# Designing a minibinder against translation initiation factor 2

The target is translation initiation factor 2 from Sporosarcina, possibly just one domain of it.

Target sequence: MGDNSKKNNPSNETQIAKLVLLGEAIGLFGQAITTLAAYLALEAEEEEVNTNSQMQAQIDFLLSEMDQLRR

Starting binder: SPSMAEILREMAKTPEGQRTIIHMNFQINAAKLLHKIERLQRVLKNAPEELRRSARERKAETEALLQEPSVSREAIIKLLELKAQVIALILQ

Folding the sequences together gives this model.
């Protein structure tokens, strides 16, 4: 009872909104990590193959974002 | 005319173009996080002040990342930390 006394008693609408935001925020982690990998590959300059692979992933993300804007 | 895919592939042939593509994707990531924080603030309108303050702080930090003139390792790591902090705030 005491630990649950601080628990919000939100409406179903609020709980659904939180779950949507959570799913969206988790979904963006992968892209941010891939962006870090691309930056590190560029910074290293030692492996052309790794740099090309990481840049293709960045291009694919950018193309996907631009396609969403056109729809 | 060349497709966007062809334009981006040509840009990626130089280190300067590669940095530009990475910076654009960093900015998209930060802007999407900012938008989610703004939606979270609306969800938290009637929440305790501690939670509302935390959301304001994460918003200001995210806005600062969008103002960075170039991408850096430290900026990308900060963005990942901010995403984790926002997820933790949602779970509260």

None of these binders has been made or tested; all structures and outcomes are computed predictions.

## Helix 2 and neighboring helix 1

What follows from three binder mutations in helix 2: I to L at position 28, A to R at 31 and K to I at 36? I28 touches target F61 and E65, A31 has no steady partner, and K36 lies against target L21, E24, A25 and L28, forming a salt bridge with E24. Predicted binding is stronger, and this candidate becomes the running best. Binder L28 keeps both partners, R31 finds none, and I36 gives up the salt bridge and target L28. Isoleucine may suit this largely nonpolar patch, but no single mutation can be credited.

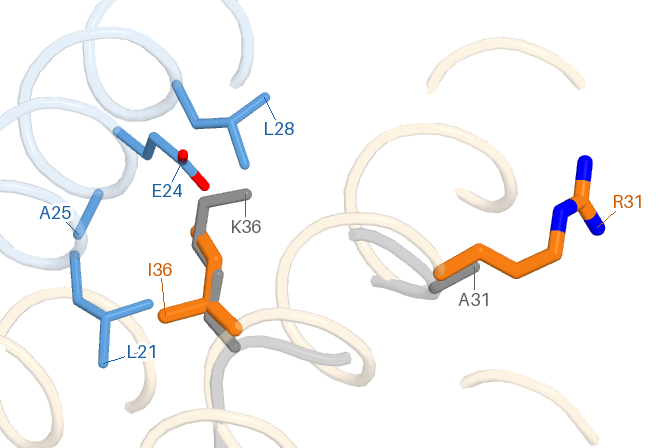
K to I at 36 and A to R at 31, with target L21, E24, A25 and L28; old side chains are gray, new ones orange and target residues blue. Throughout, dashed lines are the polar contacts of just the one model drawn; some don't hold up in repeat predictions, and the text doesn't count them.

Can helix 1 take L to Y at position 8, where leucine meets target I59, L62 and L63? The mutation is predicted to be harmless but is not kept. Tyrosine reaches the same three residues, suggesting room for a ring.

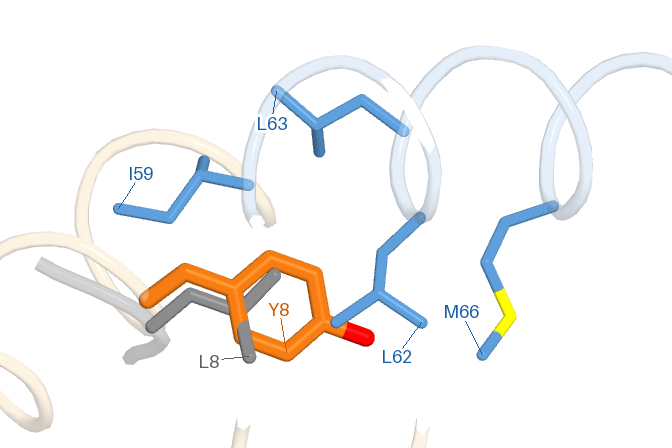
L to Y at 8, with target I59, L62, L63 and M66.

How does L to M at position 28 fare against target F61 and E65? Predicted binding is unchanged, so leucine stays. Methionine holds both contacts, and the two similarly sized nonpolar chains seem interchangeable.

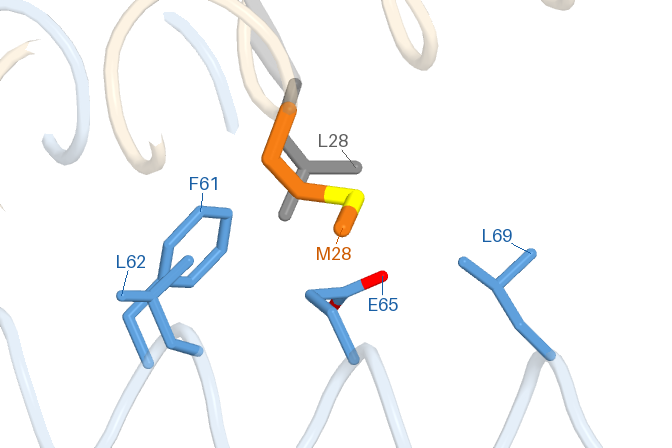
L to M at 28, with target F61, L62, E65 and L69.

What about L to N at position 33, where leucine only grazes target L28? The calculation favors it, making this the running best. N33 has no steady contact, but binder N29 gains a hydrogen bond to the backbone of target L28, so the benefit may be indirect.

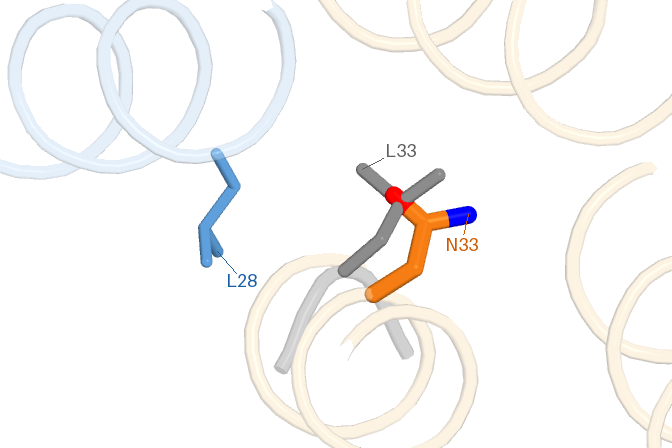
L to N at 33, with target L28.

What does V to Y at position 43 do, given that valine rests on target K18? Predicted binding holds level, and valine remains. The ring reaches target T14, A17 and L21 instead, while binder L40 and I90 each lose a contact, perhaps offsetting the gain.

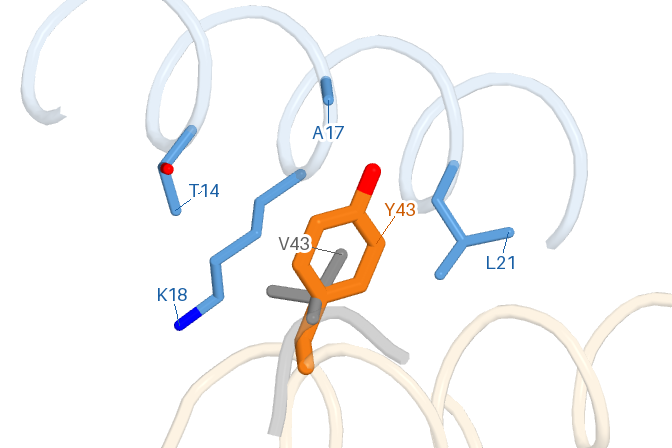
V to Y at 43, with target T14, A17, K18 and L21.

## Helix 4 and the loop before it

What happens with L to T at position 80, set among target F29, A32, I33 and L36? Predicted binding is weaker, and the mutation is dropped. Threonine retains only F29 and is probably too short and polar to fill this hydrophobic site.

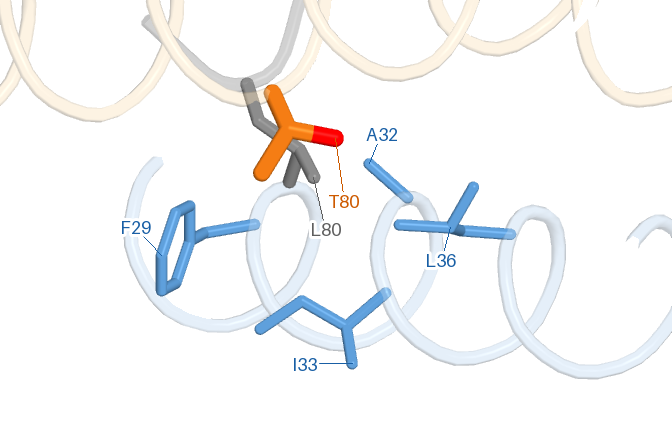
L to T at 80, with target F29, A32, I33 and L36.

And S to F at position 72, a loop residue that just brushes target Y39? This is computed to be highly unfavorable and is discarded. The candidate has no reliable bound structure, so its contacts cannot be read. A bulky ring might crowd the interface or distort the loop.

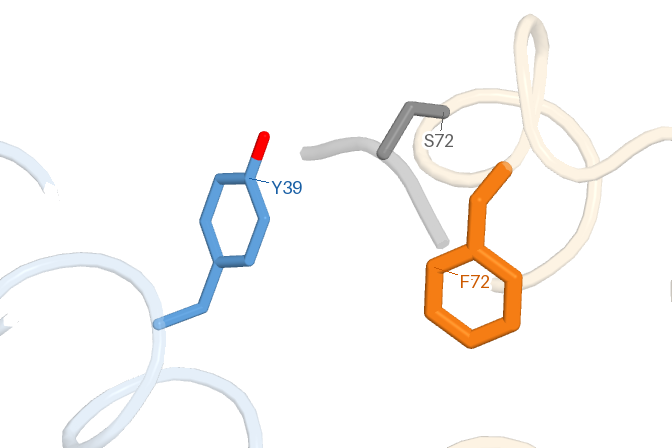
S to F at 72, overlaid on the earlier design's pose, with target Y39.

## Along target L21 to A32

Does branching matter in L to I at position 40, where helix 2 leans on target L21? Predicted binding is about the same, and leucine is retained. Isoleucine scarcely reaches L21, suggesting that this contact contributes little.

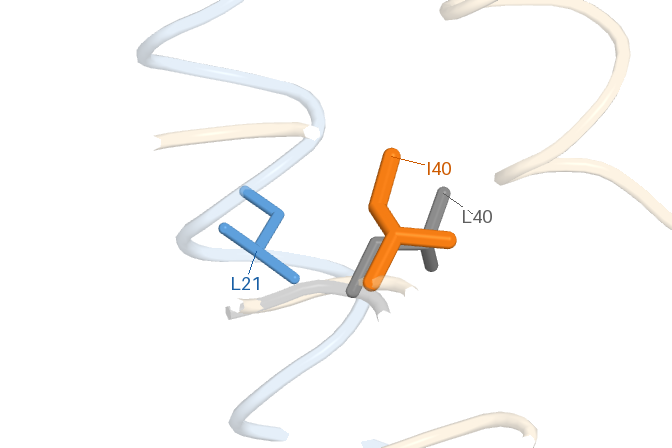
L to I at 40, with target L21.

What comes of combining M to E at position 4, K to Y at 32 and I to W at 36? M4 touches target L63 and M66, K32 meets target L28 and forms a salt bridge with E65, and I36 covers target E24, A25 and L28. The calculation disfavors the set, which is rejected. E4 pairs with target R70 but sits near negative D67, while Y32 and W36 hydrogen-bond to target E65 and E24 respectively. These gains may not repay the lost nonpolar packing and salt bridge, though the effects cannot be separated.

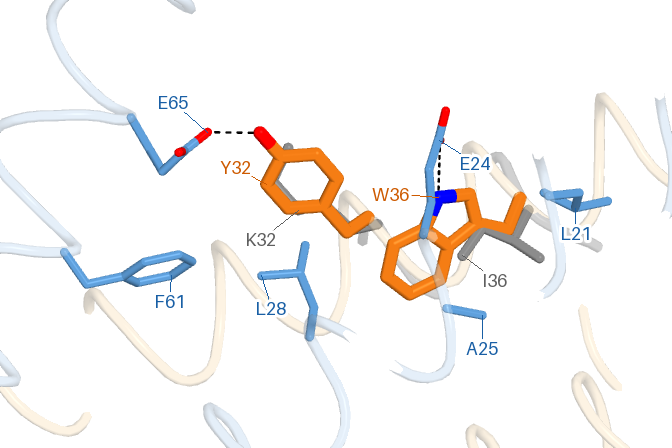
I to W at 36 and K to Y at 32, with target L21, E24, A25, L28, F61 and E65.

How does helix 4 respond to K to I at position 83, beside target L28, F29 and A32? Predicted binding is improved, giving a new running best. Isoleucine keeps L28 and F29, and binder N29 shifts its hydrogen bond to target T35. Relief from burying a lysine against nonpolar residues may contribute.

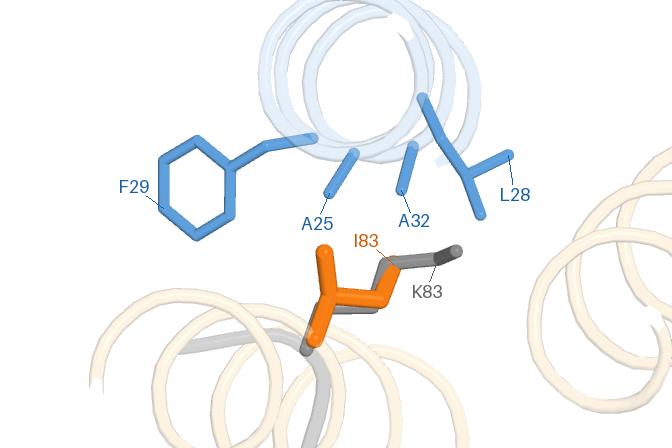
K to I at 83, with target A25, L28, F29 and A32.

## Around target M55 and the helix 4 face

What is the joint effect of Q to L at position 18, M to K at 24 and L to F at 91? Q18 touches target L42 and M55, M24 touches target L62, and L91 touches target L22. Predicted binding is unchanged, and none is adopted. L18 keeps only L42, K24 loses its partner, and F91 still meets L22. A new salt bridge from binder R19 to target E46 may help compensate.

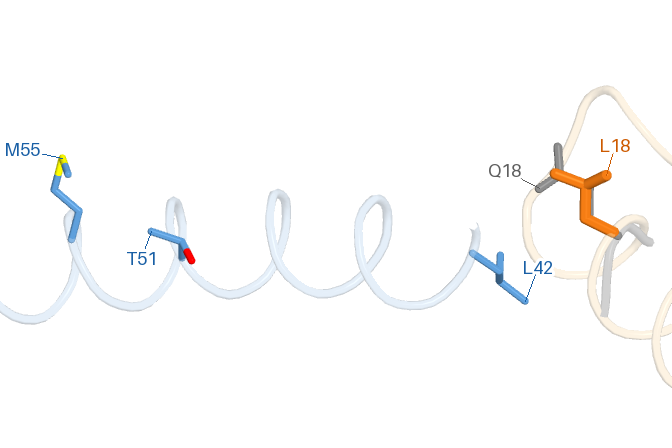
Q to L at 18, with target L42, T51 and M55.

What if I to Q at position 83 puts an amide where isoleucine meets target L28 and F29? It is predicted to be harmful, so isoleucine stays. Glutamine touches only F29, and binder N29 loses its bond to target T35. Poorer coverage of L28 is a possible cause.

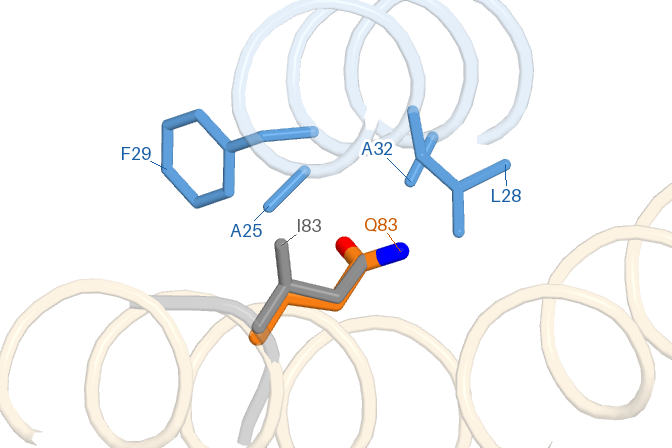
I to Q at 83, with target A25, L28, F29 and A32.

How do A to M at position 5, N to L at 33 and I to T at 90 act together? A5 touches target L63, N33 now touches target L28, and I90 spans target K18, L21 and L22. Predicted binding hardly moves, and the running best stands. M5 and L33 keep their partners, while T90 loses K18. Asparagine's earlier advantage may depend on its surroundings or be masked here.

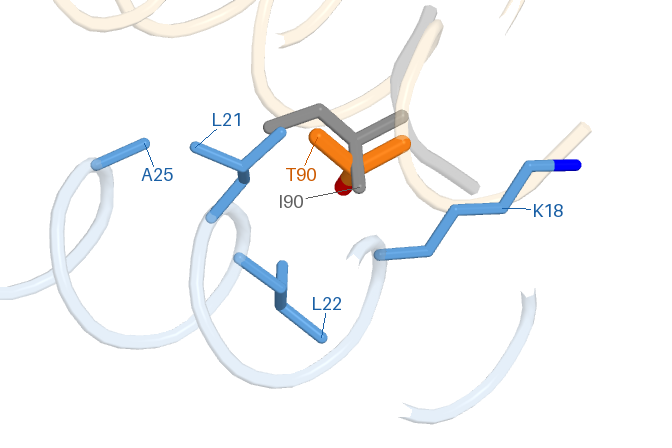
I to T at 90, with target K18, L21, L22 and A25.

What about Q to K at position 18, I to V at 22 and R to Y at 39? Q18 meets target L42 and M55, I22 meets those plus A38 and Y39, and R39 touches target L21 and forms a salt bridge with E24. The set is computed to be neutral and is not kept. Binder K18 preserves its contacts, V22 loses L42 and M55, and the new tyrosine retains only L21. The contacts do not explain why these losses are tolerated.

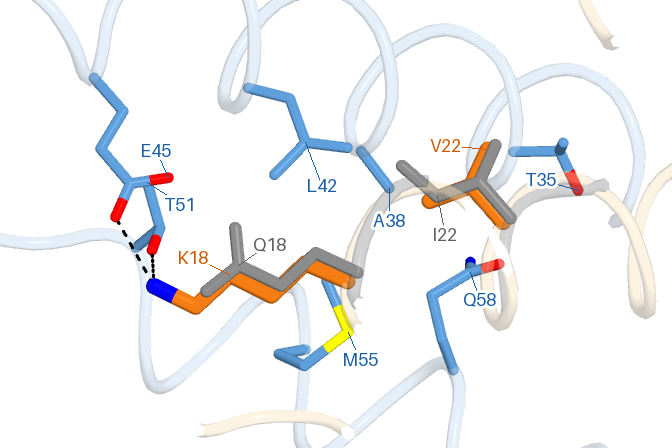
I to V at 22 and Q to K at 18, with target residues including A38, L42, M55 and Q58.

How does I to E at position 83 compare, again facing target L28 and F29? Predicted binding is unchanged, and isoleucine remains. Unlike glutamine, glutamate keeps both contacts, although binder N29 again loses target T35. Neither that hydrogen bond nor hydrophobicity alone seems to explain this position.

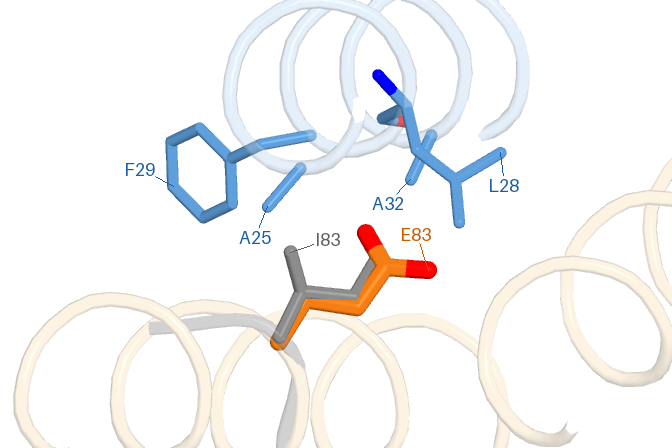
I to E at 83, with target A25, L28, F29 and A32.

Is there a place for I to E at position 90, next to target K18, L21 and L22? The mutation is predicted to be harmless and is not carried forward. Glutamate keeps both leucines but forms no salt bridge with K18. This spot near the helix end may be exposed enough to accept charge.

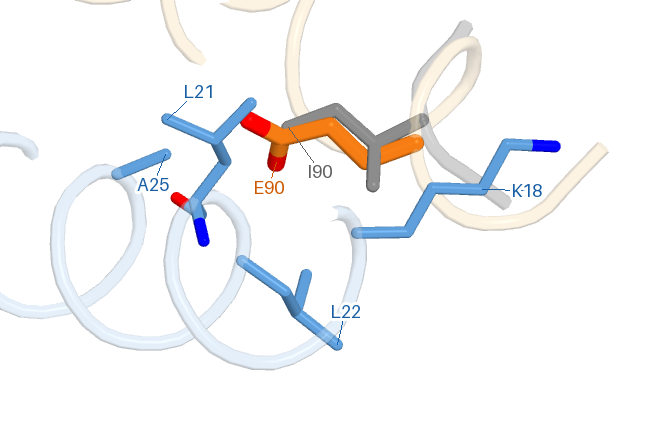
I to E at 90, with target K18, L21, L22 and A25.

What results from R to K at position 73, I to T at 83 and I to W at 87? R73 touches target Y39 and L40 and forms a salt bridge with E43, I83 meets target L28 and F29, and I87 meets target A25 and I26. Predicted binding is much weaker, and all three are dropped. K73 keeps the salt bridge but loses L40, T83 keeps its partners, and W87 touches target L22, I26 and F29. The large ring might disturb how the helices sit, but no candidate isolates it.

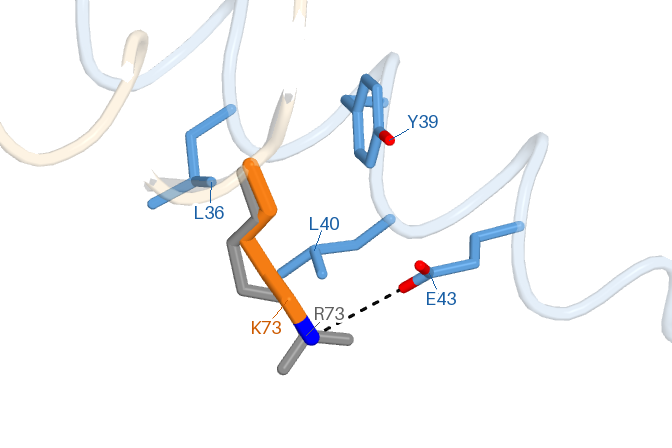
R to K at 73, with target L36, Y39, L40 and E43.

## The whole interface

The best design carries I to L at 28, A to R at 31, L to N at 33, K to I at 36 and K to I at 83. Its predicted binding is far stronger than the starting binder's, with a confidently modelled interface.

Final binder: SPSMAEILREMAKTPEGQRTIIHMNFQLNARKNLHIIERLQRVLKNAPEELRRSARERKAETEALLQEPSVSREAIIKLLELIAQVIALILQ

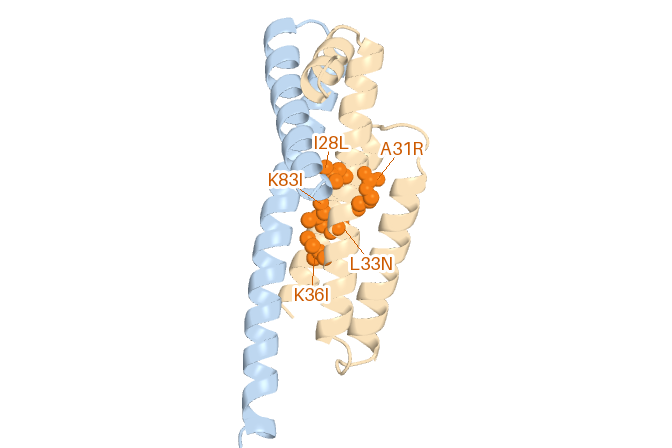
The final complex, with the target pale blue, the binder pale orange and mutated side chains as orange spheres.

The predictions favor broad nonpolar coverage of the target's helices. The clearest case is leucine at binder position 80, against target F29, A32 and I33. Position 83 does well covering target L28 and F29 with isoleucine or glutamate, and less well with lysine or glutamine. Leucine or methionine suits 28, and leucine or tyrosine suits 8. Isoleucine at 36 is favored as part of a set, and asparagine at 33 perhaps indirectly.

Polar contacts accompany this packing: binder N25 and N29 hydrogen-bond to target Q58 and T35, while binder K32 and R73 pair with target E65 and E43. Binder positions 40, 43 and 90 tolerate the changes tried. The calculations advise against a small polar residue at 80, a bulky ring at 72, and the two tryptophan-containing combinations, where extra contacts bring no predicted benefit.